The target was a PaaI family thioesterase.

Target sequence: MENPSLPDLENWNPGADPLMQTMGFVRLLATDPEEGRACVEFEAKRHQCHSGNVIQGGFVTGWIDNAMATAVLLKTDFERVVMSLEIKVSFYRATNPGRVVAEGWVERIGKRTAFTAGLLRTPEGEILARATSTIMLGSAGK

Starting minibinder sequence: SALRFLSDPLNQQFLQFAVQQLRRHGDEEKGARIAVRLMAHFGNPPESQREIILEALRRYRASQ

Co-folded model of the target and the binder:
């Protein structure tokens, strides 16, 4: 007997989502809702380079922003809407095509605002960039 | 469809996260809801994914 409570068809691939394909999402490496921390793996692609083999800084910023926002969403059990108000990135080393890891974590969270920090690193642990962000917290309804 | 979802390594990662939320909150529905919202943050999962995760959490709890 088939299980009628289970749907017949489920094909979900976040790598096929246009935004995540553009960003190169690979997988979550770590989630910590208690502390508000996330580690997300991306594939930096050659077409994201602005010169030679160097990734354009906007993609670096976008990867760290994703991890910082994910950290806040985890900390709040996805019960708050998050909107980044400010992102500051310091670029320490060139990012080249290949796997990269974005880490984000909550440093302070209040009623309407979260303050986060983050970084981008190689899988081996070399720090490529660091960031901070101010995130506005909204509610789902009135 | 459930077997295909559960055999995908990326979906296994989200199921493991859902189990973590079940352990944190003691509530299969809340655990499944949080996991689906995490999936939605990285894509747009079909609505049926919530039911699959919820059923998996119920089986997990029953096995404890």
């Amino acid at each position: 007997m088939e299980n009628p409570s289970l749907p017949d068809l489920e094909n979900w691939n976040p790598g096929a989502d246009p935004l995540m394909q553009t960003m190169g999402f690979v997988r979550l490496l770590a989630t910590d809702p208690e502390e508000g921390r996330a580690c997300v793996e991306f594939e930096a692609k050659r077409h994201q380079c602005h010169s030679g083999n160097v990734i354009q800084g906007g993609f670096v910023t976008g990867w760290i922003d994703n991890a910082m926002a994910t950290a806040v969403l985890l900390k709040t059990d996805f019960e708050r809407v998050v909107m980044s108000l400010e992102i500051k990135v310091s670029f320490y080393r060139a990012t080249n095509p290949g796997r990269v890891v974005a880490e984000g974590w909550v440093e302070r969270i209040g009623k309407r605002t979260a303050f986060t920090a983050g970084l981008l690193r190689t899988p081996e642990g070399e720090i490529l960039a660091r960031a901070t962000s101010t995130i506005m917290l909204g509610s789902a309804g009135k | 469809s459930a077997l295909r979802f559960l055999s995908d390594p990326l979906n296994q990662q989200f199921l493991q996260f859902a189990v973590q939320q079940l352990r944190r909150h003691g509530d299969e529905e809340k655990g499944a809801r949080i996991a689906v919202r995490l999936m939605a943050h990285f894509g747009n999962p079909p609505e049926s994914q919530r039911e699959i995760i919820l059923e998996a959490l119920r089986r997990y709890r029953a096995s404890q």

All structures and effects on binding described here were predicted by a model, not measured in a laboratory.

The first mutant changed the binder by L38F, H41F and P45D. The predicted call was much weaker binding. Binder L38 had rested against target L28 and F78, H41 had hydrogen-bonded to target T70, and P45 had touched target W12. The mutant could not be placed reliably. Phenylalanine cannot make histidine's hydrogen bond, which may have mattered, but no change could be singled out.

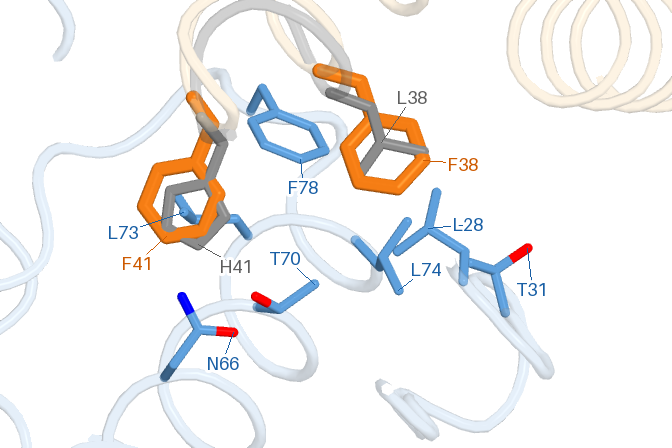
L38F and H41F near target L28, T70 and F78, with old side chains in gray, new ones in orange and target residues in blue. These views use one predicted model apiece and draw its polar contacts as dashes; the text follows the consensus of the predictions, so the two can differ.

R4Q, M39F and Q49N, when placed in the baseline, still the starting design, shifted predicted binding sharply for the worse. Binder M39 had packed against target W12, while R4 and Q49 had grazed target E10 and W12 respectively. None of the replacements held a lasting contact.

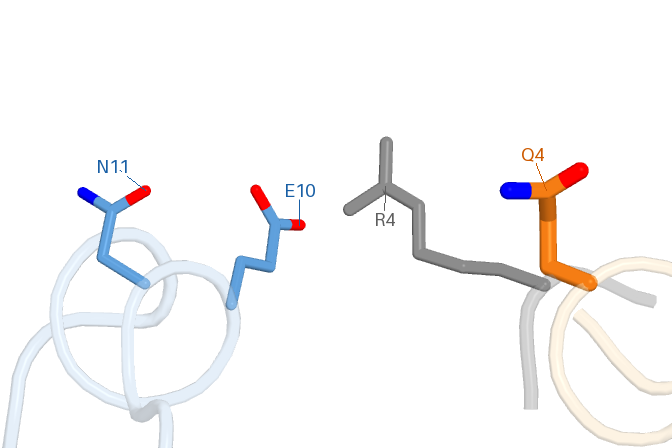
R4Q beside target E10 and N11.

What R24K, L38I and I52M produced was far weaker predicted binding, with no dependable placement. Binder R24 had formed salt bridges with target E34 and D77, L38 had sat among hydrophobic residues, and I52 had been off the interface. Conservative changes still alter geometry: lysine bridges two acids less readily than arginine, and isoleucine branches nearer the backbone than leucine.

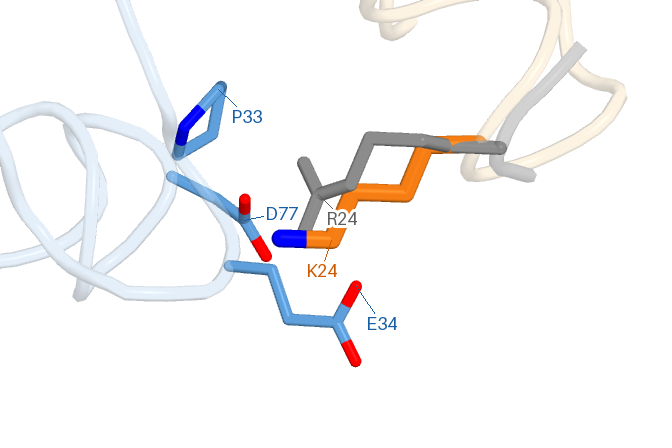
R24K near target P33, E34 and D77.

Next came R4V, N11A and N44L, and the predicted call was stronger binding. Faint polar-residue contacts with target E10, W12 and D17 disappeared, and the new loop leucine brushed target F25. The binder shifted, bringing its F14 against target F25 and its H41 against target F78, while losing, among other contacts, the hydrogen bond from H25 to target D77. The added aromatic packing may have outweighed those losses. This mutant became the baseline.

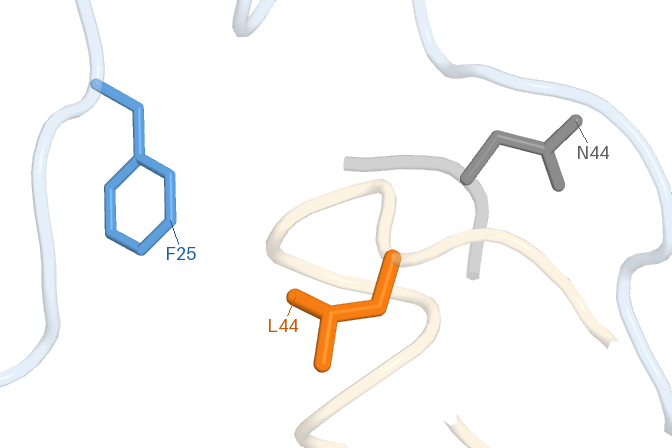
N44L beside target F25, with the old binder laid onto the new pose.

Placed in that baseline, F42V, R50K and L54Y left predicted binding about where it was. Binder F42 had reached target M20, F25, L28, V40 and T70; valine kept only F25 and added a backbone hydrogen bond to target Q21. On the binder's third helix, K50 met target W12 and Y54 met target N3, P4 and L6, perhaps compensating. The changes were not kept.

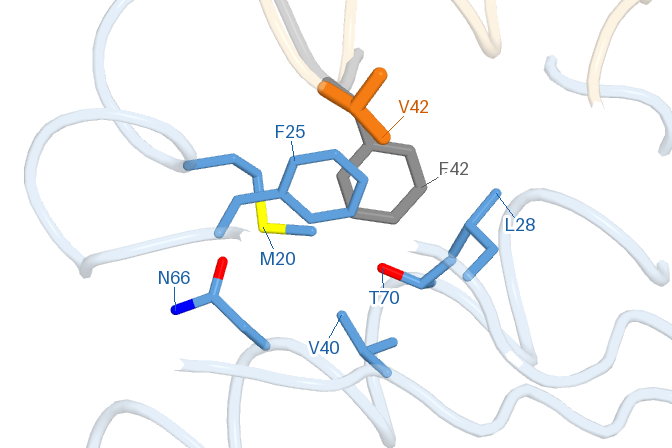
F42V among target M20, F25, L28, V40 and T70.

What R24W, H25R and P46M yielded was a large drop in predicted binding. The salt bridge to target D77 passed from binder position 24 to 25, tryptophan lay against target P33 and E34, and M46 lost proline's glancing contacts. The binder moved, separating its F14 from target F25 and its F42 from target M20. A neighboring salt bridge apparently could not make up for the rearrangement.

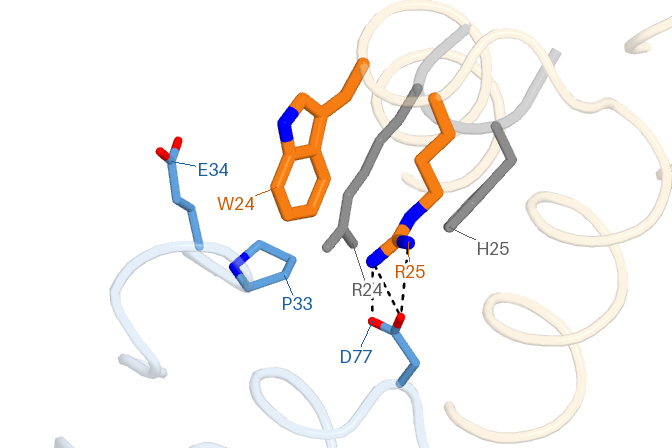
R24W and H25R near target P33, E34 and D77.

For R24H, I34R and A40D, the predicted call was greatly reduced binding. Binder R34 paired with target D77 and E79, and D40 touched target P14, but the shorter, mostly neutral H24 lost the bridge to target D77. Every mutant replacing R24 had now fared badly, suggesting that arginine mattered there, although it was never changed alone.

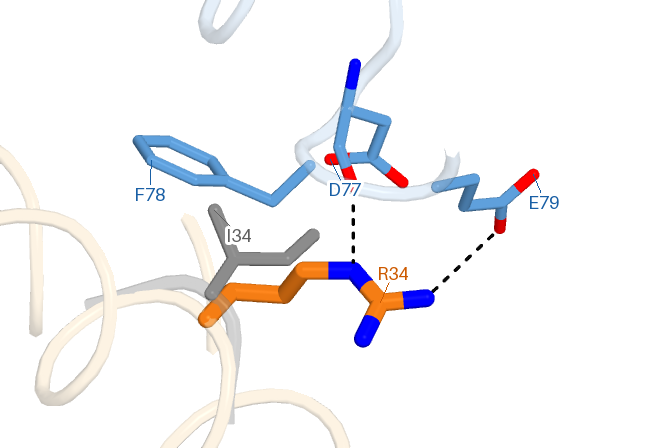
I34R near target D77, F78 and E79.

E29V, V36D and P46A, introduced into the baseline, left modelled binding essentially unmoved. Binder position 36 gave up its packing against target L9 and W12, position 46 lost only slight contacts, and position 29 stayed off the interface. As the binder shifted, its L44 picked up target W12, possibly offsetting the losses. The baseline stood.

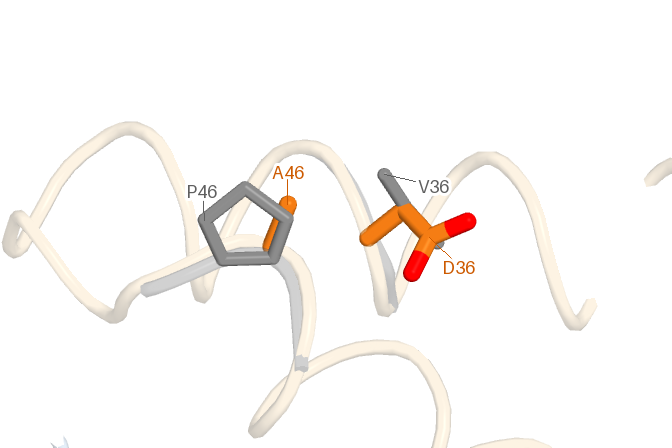
P46A and V36D, with the old binder laid onto the new pose and no target residue close enough to draw.

What L10P, L38F and H41R gave was weaker predicted binding. Binder F38 added target T31, and R41 kept the hydrogen bond to target T70 while adding another to the backbone of target N66. However, P10 lost leucine's packing against target F25 and R27, and proline may also have disturbed the first helix.

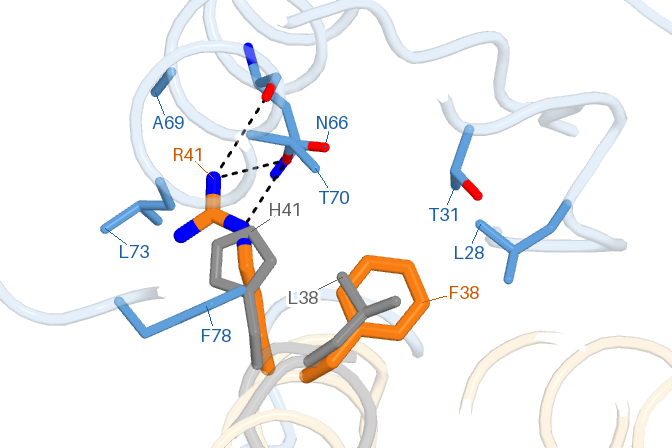
H41R and L38F near target T31, N66, T70 and F78.

L38F was then examined alone, and the prediction was enhanced binding. The ring kept leucine's contacts with target L28, L74 and F78 and extended to T31, probably filling this largely hydrophobic patch more completely. The binder also shifted, setting its F5, D8 and L10 against target W12. This mutant became the baseline, and it implied that the earlier setbacks involving L38F had depended on the accompanying changes.

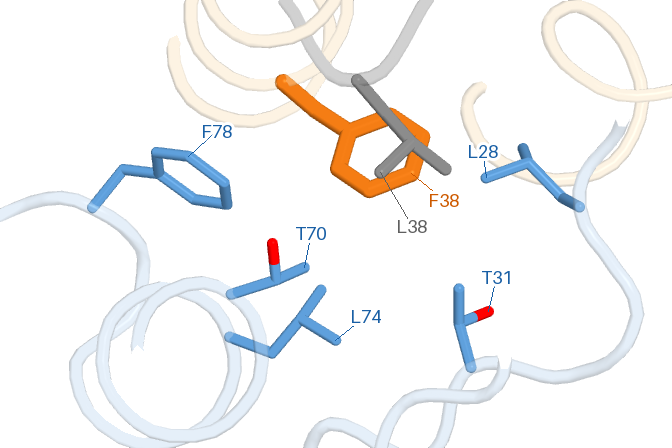
L38F among target L28, T31, T70, L74 and F78.

R33K, R37Q and F38K, added to the new baseline, shifted predicted binding very unfavorably, and no trustworthy complex emerged. Binder R33 had only skimmed target E79, but R37 had lain against target F78 and hydrogen-bonded to its backbone. Shortening that side chain may have hurt, as may putting a charge into the nonpolar site of binder F38.

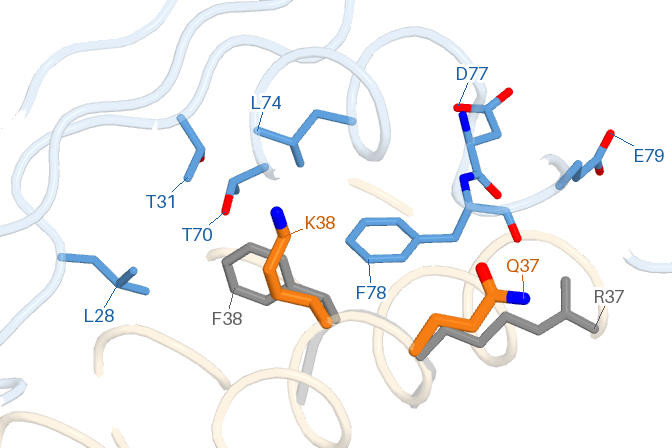
F38K and R37Q near target L28, L74 and F78, with the mutant laid onto the earlier design's pose.

What H25R, R33T and P46A brought was weaker computed binding. Binder R25 turned a marginal contact with target D77 into a salt bridge, T33 lost a faint contact with target E79, and position 46 remained clear of the target. With further contacts gained elsewhere, the interface offered no clear explanation.

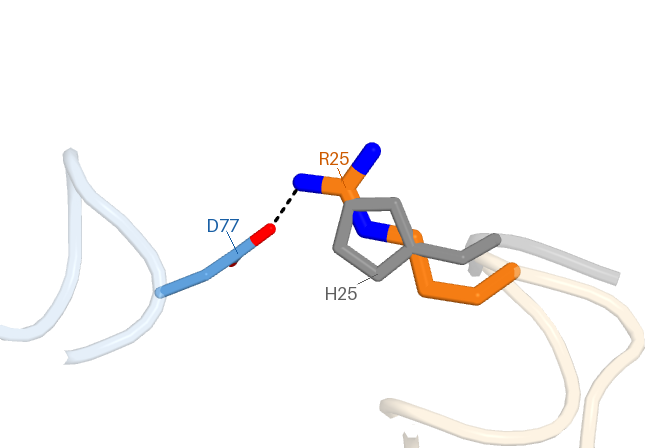
H25R beside target D77.

With A2V, A11N and P45E, the predicted call was much poorer binding. Binder V2 made no stable contact and E45 just reached target G15. Position 11 lost its packing against target W12, as did binder F5, D8 and L10. The larger, polar asparagine may have loosened this whole stretch, though it was not tested separately.

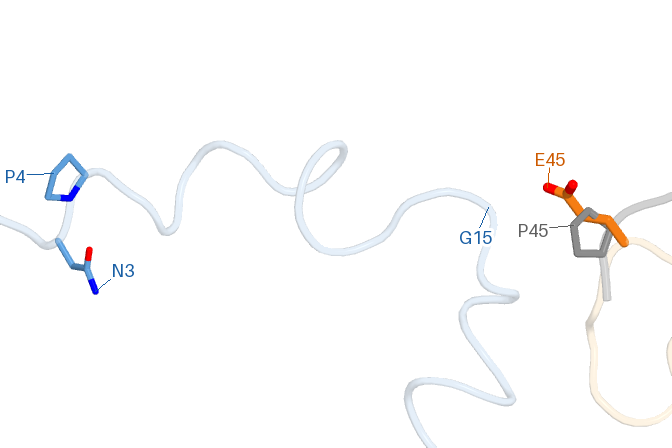
P45E near target N3, P4 and G15.

K30H, placed alone in the baseline, moved predicted binding unfavorably. The binder's lysine had formed salt bridges with target D77 and E79, whereas histidine offered only a hydrogen bond to E79, and the binder shifted. This acidic loop seemed to prefer a long, fully charged partner.

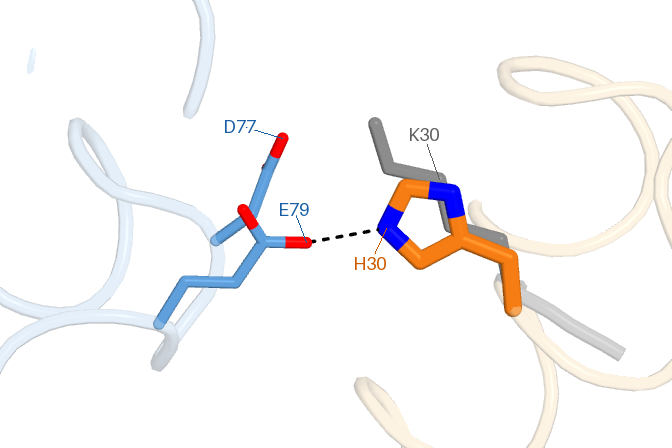
K30H near target D77 and E79.

What P9N, Q20F and V36A produced was tighter predicted binding. Binder Q20 had hardly reached target T31, but F20 settled against target P33, a common pairing of aromatic ring and proline. Binder N9 grazed target E10, and position 36 remained out of contact. In the shifted complex, binder F5 left target W12 for L28, and binder L3 made a backbone hydrogen bond with target T31. Removing proline may have freed this segment, but the credit could not be divided. All three changes were carried forward.

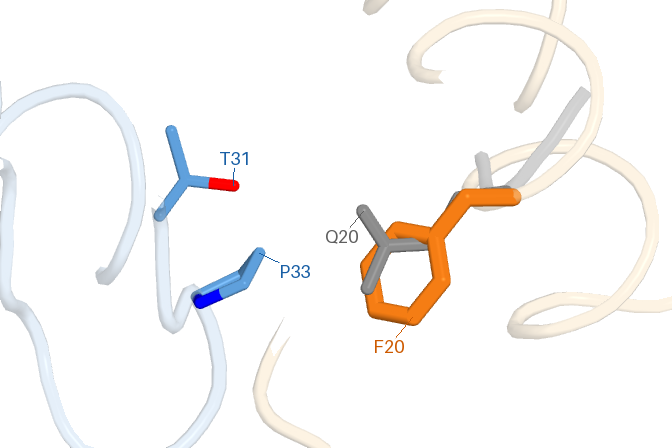
Q20F near target T31 and P33.

For A11W, H41I and F42V, the predicted call was sharply reduced binding, without a reliable placement. Binder A11 had fitted against target P7 and L9, where tryptophan may have been too bulky. Isoleucine could not retain the hydrogen bond from H41 to target T70, and valine offered less surface than F42 to target F25, L28 and V40. Since F42V had been tolerated in other company, it could not simply be blamed.

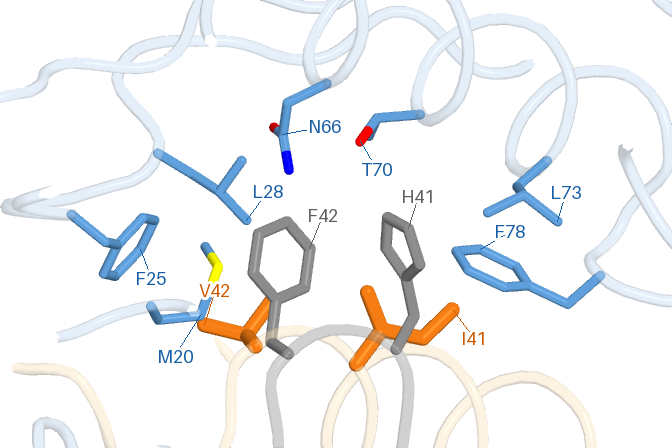
F42V and H41I near target F25, L28, T70, L73 and F78.

The best design overall carried R4V, P9N, N11A, Q20F, V36A, L38F and N44L. It was predicted to bind far better than the start, with a confidently modelled interface.

Final sequence: SALVFLSDNLAQQFLQFAVFQLRRHGDEEKGARIAARFMAHFGLPPESQREIILEALRRYRASQ

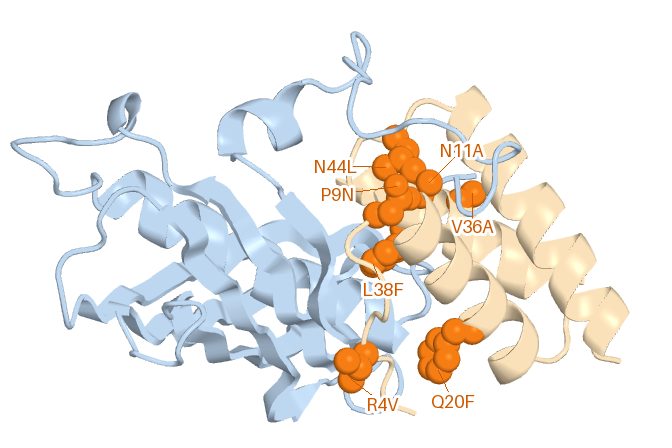
The whole final complex, with the target in pale blue, the binder in pale orange and side chains that differ from the start as orange spheres.

Taken together, the predictions favored a hydrophobic center, with binder F14, F38 and F42 covering target F25, L28, L74 and F78. Phenylalanine over leucine at 38 was the only gain isolated by a single change. Alongside, they favored positive side chains facing target E34, D77 and E79: lysine over histidine at binder position 30 and, less certainly, arginine at 24. The best design also retained hydrogen bonds from its Q13, R37 and H41 to target L28, F78 and T70 respectively. A small residue at binder position 11, an aromatic at 20, leucine at 44 and backbone pairing of the N-terminal segment with target L29 and T31 had support only from combined changes.

The predictions disfavored mutants that replaced binder R24, K30 or H41, or that put a charge at 38, proline at 10 or a larger residue at 11, although most of these warnings came from grouped changes. Extra salt bridges from binder positions 25 or 34 did not rescue the mutants that carried them.